# Fitting a minibinder to the G3BP1 NTF2 domain

A site that mixes hydrophobic side chains with amides and charges poses a chemical problem: a binder has to shield greasy surface from water without leaving polar groups unpaired. Here that site lay on the NTF2 domain of human Ras GTPase-activating protein-binding protein 1 (G3BP1).

Target sequence: VGREFVRQYYTLLNQAPDMLHRFYGKNSSYVHGGLDSNGKPADAVYGQKEIHRKVMSQNFTNCHTKIRHVDAHATLNDGVVVQVMGLLSNNNQALRRFMQTFVLAPEGSVANKFYVHNDIFRY

Starting 77-residue minibinder: MSFLSFLKRLKDAFEEVSDDDFDEEFDESTKEEFRKKLERLLEKEENGEFDDDSFDELFEVIRIAEKNKKLRKVLNQ

A model of the two together, with the target as the first chain:
């Protein structure tokens, strides 16, 4: 579950960032820790619509990733914590180290179907 | 890059794939089902009808494409 999700997520981040919000739910949180003008991580956004707007504002273009480590662990309420470490290049710029943490929660209507409840990305 | 552009590139690559480019897990029935699924996804996206069921079907298409050398290149471009 965790490794397949990771492949799917970064494939869409590269090929179709305009569809990325469909991984998330109504109450999902999203933090993309690119630095603001003050050198601080951007604020969290919540919900599928705001996540879509935020993802599109970040101008992902040819966003290639090299995944180095994936850790997936079961957690409370049948959730899964997934931690990804790797290298990311956006818009053909130099590769940068990143860490991204996902909390996957059961969708509930289909067995073994998950959505991203929380997403934290840091350089 | 847009989702519609991605689907079109995947379709174009599939039309250039020979039988030598698929592993032997694909019979002609499976190849035809892949083609129909991809065409359905394209039609739904072009008509503004793409929904959550379509999103789930997309990952079946992607899983199949990962088994083919040429299609996998599109996934990783």
């Amino acid at each position: 579950v965790g490794r397949e999700f990771v492949r799917q997520y970064y494939t869409l981040l590269n090929q179709a960032p305009d569809m990325l919000h469909r991984f998330y739910g109504k109450n999902s949180s999203y933090v993309h820790g690119g630095l603001d003008s003050n050198g601080k991580p951007a604020d969290a956004v919540y919900g599928q619509k705001e996540i879509h707007r935020k993802v599109m504002s970040q101008n992902f273009t040819n966003c290639h990733t090299k995944i180095r480590h994936v850790d997936a662990h079961a957690t409370l309420n049948d959730g899964v914590v997934v931690q990804v470490m790797g290298l990311l290049s956006n818009n053909n710029q130099a590769l940068r180290r990143f860490m991204q943490t996902f909390v996957l929660a059961p969708e509930g209507s289909v067995a073994n179907k998950f959505y991203v409840h929380n997403d934290i990305f840091r350089y | 890059m847009s989702f519609l552009s991605f689907l079109k590139r995947l379709k174009d690559a599939f039309e250039e794939v020979s039988d030598d480019d698929f592993d032997e897990e694909f019979d002609e029935s499976t190849k035809e089902e892949f083609r129909k699924k991809l065409e359905r996804l394209l039609e739904k996206e072009e008509n503004g009808e793409f929904d959550d069921d379509s999103f789930d079907e997309l990952f079946e298409v992607i899983r199949i494409a990962e088994k083919n050398k040429k299609l996998r290149k599109v996934l990783n471009q």

Nothing was measured at the bench; all structures and binding effects were computed. Each candidate was made from the parent, the best design up to that point, and compared with it.

## The third helix and the chain ends

The first candidate combined F55E, F59S and Q77T, and its predicted grip on the target loosened greatly. In the parent's third helix, Phe55 lay against target Leu12, Arg22 and Phe23, and Phe59 against target Gln8, Leu12 and Phe23. The backbone of binder Gln77 hydrogen-bonded to target Asn14, Gln15 and His64. The candidate could not be placed reliably. Stripping the hydrophobic cover was the likely cause, though no replacement was isolated.

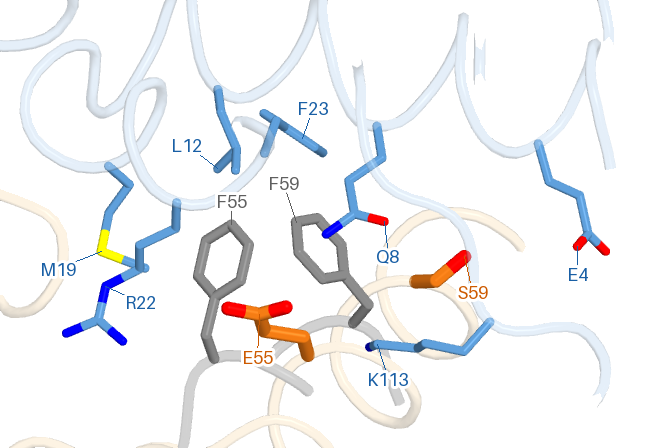
F55E and F59S near target Leu12, Arg22 and Phe23, with old side chains gray, new ones orange and target residues blue. These views use one predicted model apiece and draw its polar contacts as dashes; some don't hold up in repeat predictions, and the text doesn't count them.

Our model suggested that M1E, S2R and V74Y together hindered recognition. Binder positions 1 and 2 had only grazed the target; now Glu1 made a backbone hydrogen bond to target Asp18, and Arg2 bonded to the target backbone at Asn14, Gln15 and Phe60. Binder Tyr74 kept valine's backbone bond to target Gln15, but binder Gln77 released target His64. The added bonds apparently did not pay their way.

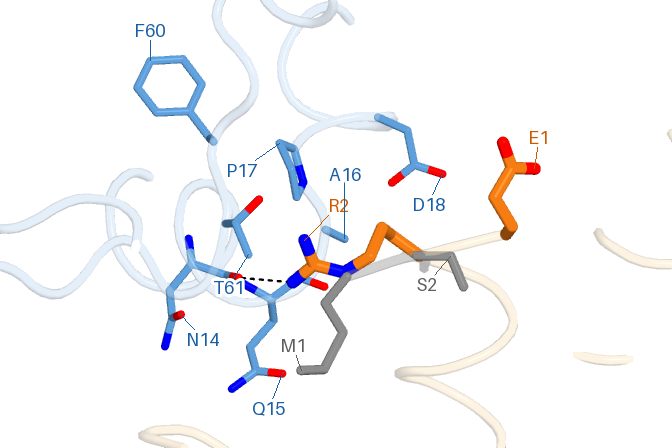
S2R and M1E beside target Asn14, Gln15, Pro17, Asp18 and Phe60.

For M1Q alone, the bottom line was improved predicted binding, making it the new parent. Where methionine had brushed the surface, glutamine rested on target Gln15 and hydrogen-bonded to target Asn62. Farther off, binder Glu66 gained a salt bridge with target Arg7. A long, greasy methionine may simply have suited this polar rim poorly.

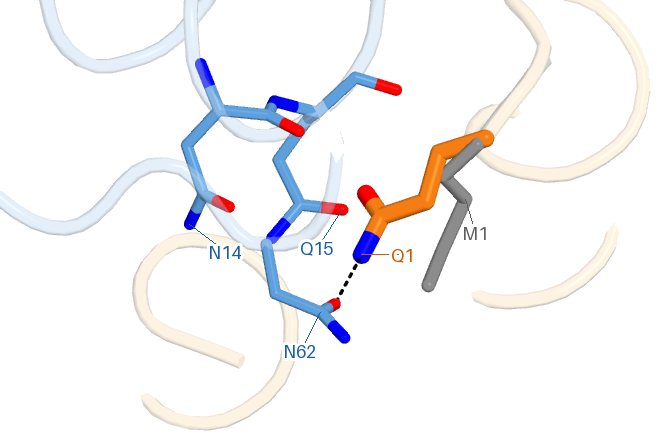
M1Q beside target Asn14, Gln15 and Asn62.

## Around target Leu12, Met19 and Phe23

With S2Y, F3Y and F59L, predicted affinity was roughly maintained, and the parent stayed. Binder Tyr2 settled against target Pro17 and Asp18, while Tyr3 kept phenylalanine's contacts. Binder Leu59 left target Leu12, still touched Gln8 and Phe23, and added a backbone bond to Gln8. Binder Ile62 now met target Gln8, Thr11 and Leu12, perhaps compensating for the smaller side chain.

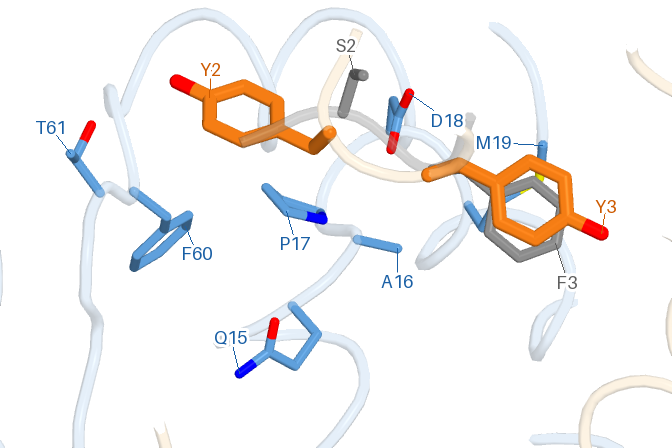
F3Y and S2Y near target Ala16, Pro17, Asp18 and Met19.

The model said that L4M, E25D and F59L left the interface about as strong, and they were not kept. Binder positions 4 and 25 had no lasting target contact before or after. Leu59 again gave up target Leu12 while holding Gln8 and Phe23, suggesting that this position did not need a ring.

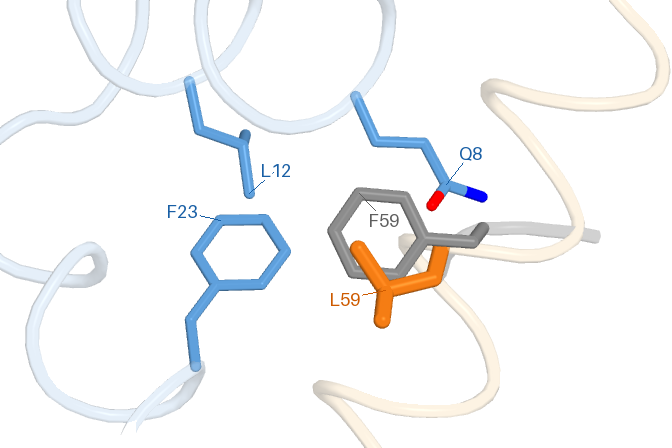
F59L with target Gln8, Leu12 and Phe23.

Swapped into the parent, F3G, F50E and F55E severely impaired predicted binding. Binder Gly3 had no side chain to cover target Ala16 and Met19. Binder Glu50 formed a salt bridge with target Arg22 but abandoned Met19, and Glu55 exchanged target Leu12 and Phe23 for a hydrogen bond to Gln48. Carboxylates are costly to pull out of water, and their bonds probably could not replace the lost hydrophobic burial.

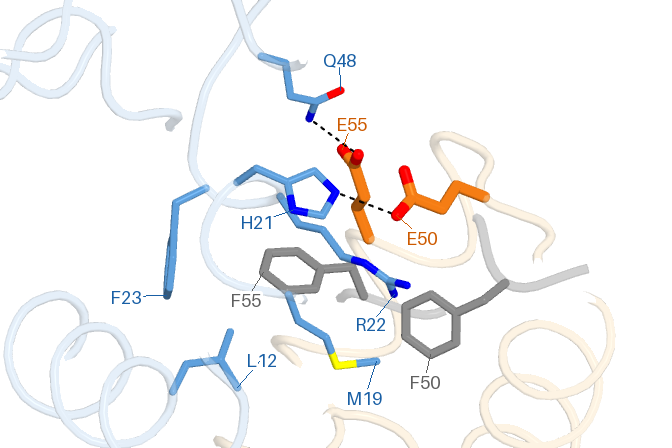
F55E and F50E among target Leu12, Met19, Arg22, Phe23 and Gln48.

The modelled grip of the Q1M, F55L and E66A candidate loosened sharply. Binder Leu55 no longer reached target Leu12 or Phe23 and merely skimmed Met19 and Arg22. Binder Met1 lost the bond to target Asn62, and Ala66 touched target Arg7 without pairing with its charge. Position 55 may need aromatic bulk as well as hydrophobicity, although the accompanying losses clouded that inference.

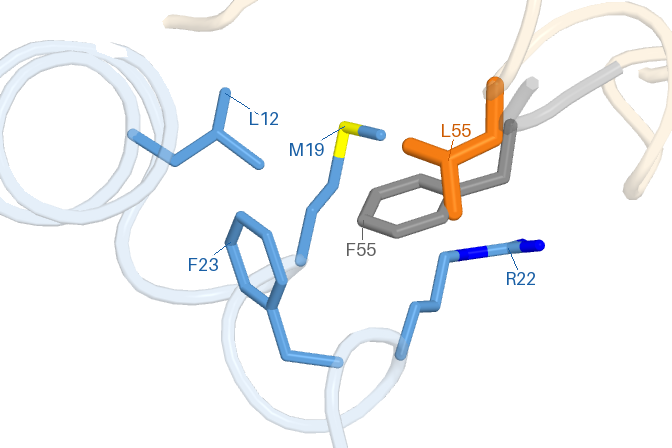
F55L with target Leu12, Met19, Arg22 and Phe23.

Our model suggested that F3L, L4M and F59L slightly enhanced recognition, and all were carried forward. Binder Leu3 still covered target Ala16 and Met19, though without the backbone bond to Asp18, and Leu59 behaved as before. Binder Ile62 gained target Gln8 and Thr11, and binder Asp52 paired with target Arg22. The earlier neutral result with L4M and F59L hinted at a contribution from F3L, but that candidate had also carried E25D.

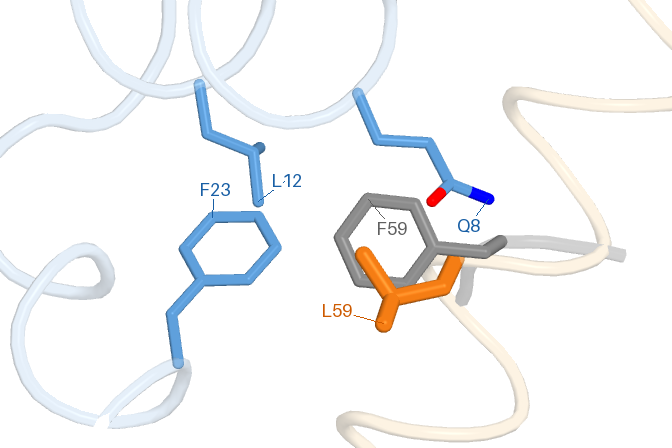
F59L beside target Gln8, Leu12 and Phe23.

## The second helix and the edges of the site

For L42I, the verdict was essentially unaffected predicted binding, so the parent stood. Neither isomer at this second-helix position engaged the target, and a new hydrogen bond from binder Asn76 to target Arg7 brought no evident benefit.

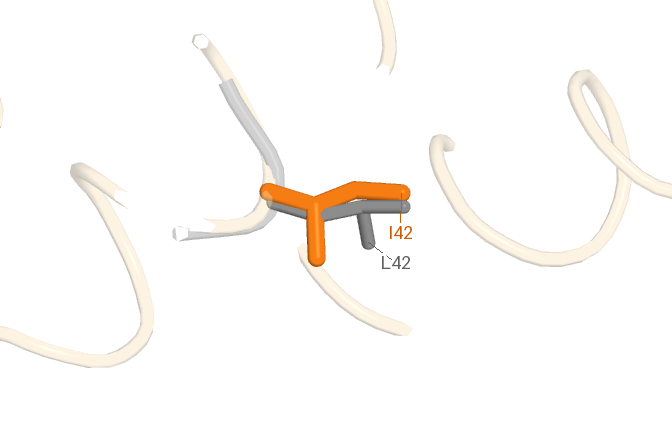
L42I, with no target residue near enough to draw.

The F50Q candidate's computed affinity held about level, and it was not adopted. In this binder loop, glutamine retained the contact with target Met19 and the backbone bond to Arg22, losing the ring's packing against that arginine. Binder Phe55 also reached target Met19, possibly making up the difference.

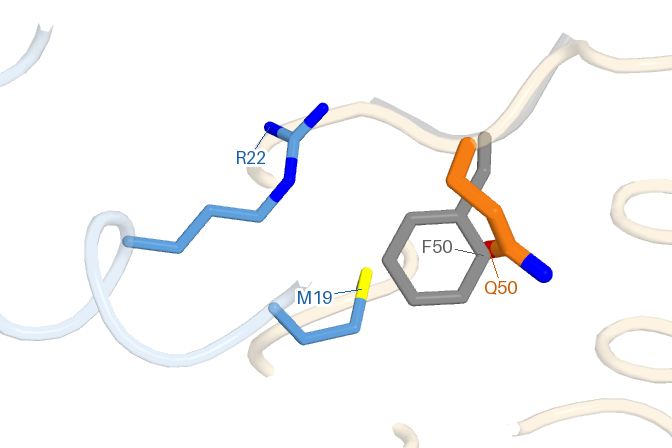
F50Q with target Met19 and Arg22.

According to the model, E45N, L75N and Q77H weakened the interface. Binder position 45 lost only a glancing contact with target Met19. Binder Asn75 stayed on target Thr11 but lost the backbone bond to Gln15, while His77 lost the one to target His64. The bridge from binder Glu66 to target Arg7 also went. The original side chains may have helped position the tail's backbone for bonding.

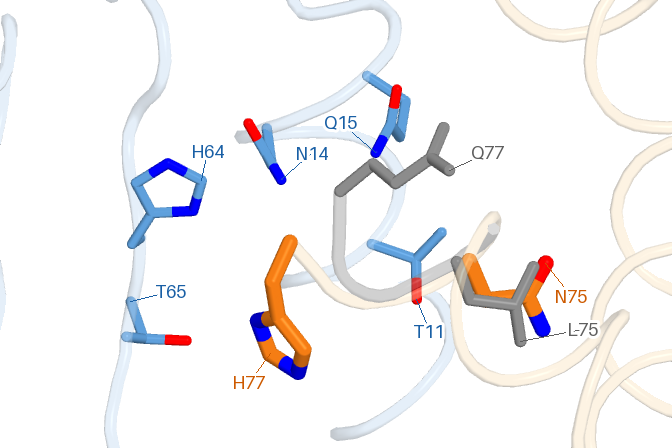
Q77H and L75N near target Thr11, Gln15 and His64.

Placed in the parent, F6Y, E45I and F50R impaired expected binding. Binder Tyr6 kept target Gln15 and added Thr11, Ile45 made no lasting contact, and Arg50 formed a salt bridge with target Asp18 while no longer lying against Arg22. Meanwhile binder Leu3 came off target Ala16 and Met19, a loss that may have outweighed the new charge pair.

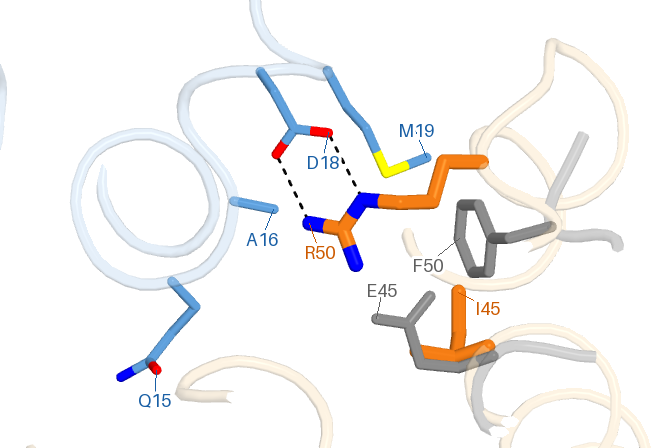
F50R and E45I near target Asp18 and Met19, with the old binder laid onto the new pose.

## The amino terminus and the supporting scaffold

With Q1P, the predicted grip neither tightened nor loosened appreciably, and glutamine stayed. Proline rested on target Gln15 and Thr61 without bonding to Asn62, so that hydrogen bond seemed dispensable.

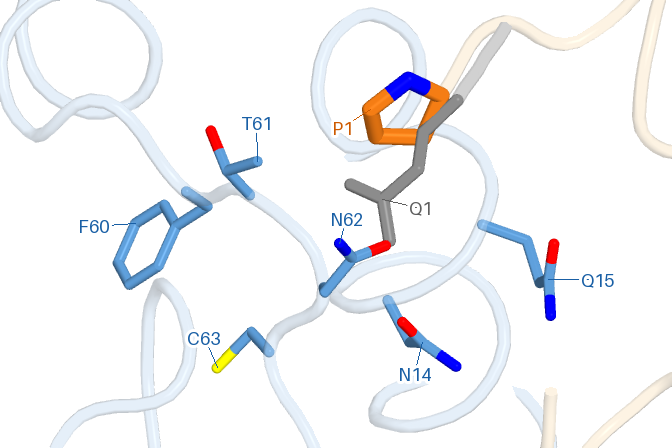
Q1P beside target Gln15, Thr61 and Asn62.

Our model suggested that V17M, D27T and E39N enhanced recognition, and this candidate became the parent. Binder positions 17 and 27 lay in loops and 39 in the second helix, none in steady contact with the target before or after. The contacts did not explain the gain.

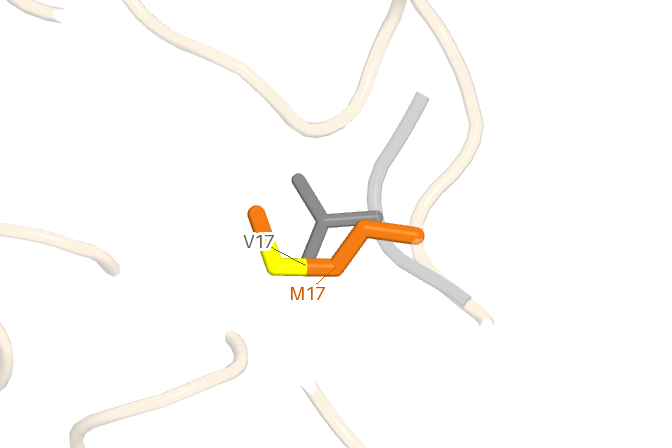
V17M, with no target residue within drawing range.

The bottom line on Q1T was little change in predicted binding, and the parent was retained. Its Gln1 had hydrogen-bonded to target Asn14 and Asn62, whereas threonine made no persistent contact, again suggesting that these rim bonds contributed little.

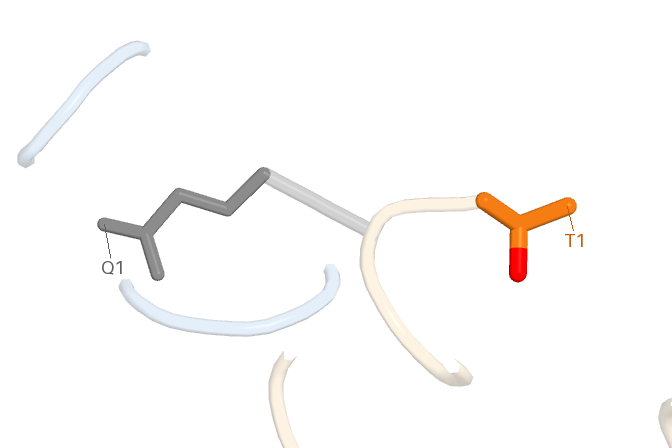
Q1T, with the old binder laid onto the new pose and no target residue close enough to draw.

## The interface as a whole

The best design carried M1Q, F3L, L4M, V17M, D27T, E39N and F59L, and was predicted to bind far better than the starting one.

Final sequence: QSLMSFLKRLKDAFEEMSDDDFDEEFTESTKEEFRKKLNRLLEKEENGEFDDDSFDELLEVIRIAEKNKKLRKVLNQ

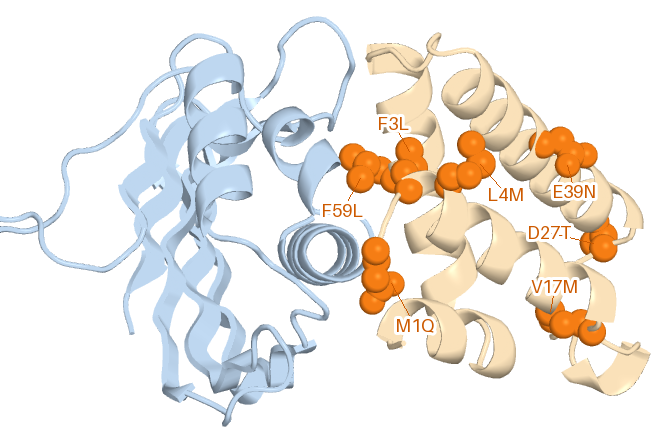
The final complex, with the target pale blue, the binder pale orange and side chains that differ from the start as orange spheres.

The predictions favored a hydrophobic third-helix face, with binder Phe55, Leu58, Leu59 and Ile62 covering the patch around target Leu12 and Phe23. Position 55 appeared to want its ring, whereas leucine sufficed at 59 and, over target Ala16 and Met19, at 3. Binder position 50 accepted phenylalanine or glutamine, and position 1 glutamine, proline or threonine. Around this core, binder Asp52, Asp56 and Glu66 paired with target Arg22, Lys113 and Arg7, respectively. Binder Phe6 and Arg9 met target Gln15, and the tail's backbone held target Gln15 and His64. The model disfavored combinations that removed binder Phe55, uncovered target Ala16 and Met19, or undid the tail's backbone bonds, even when they offered new polar contacts in exchange.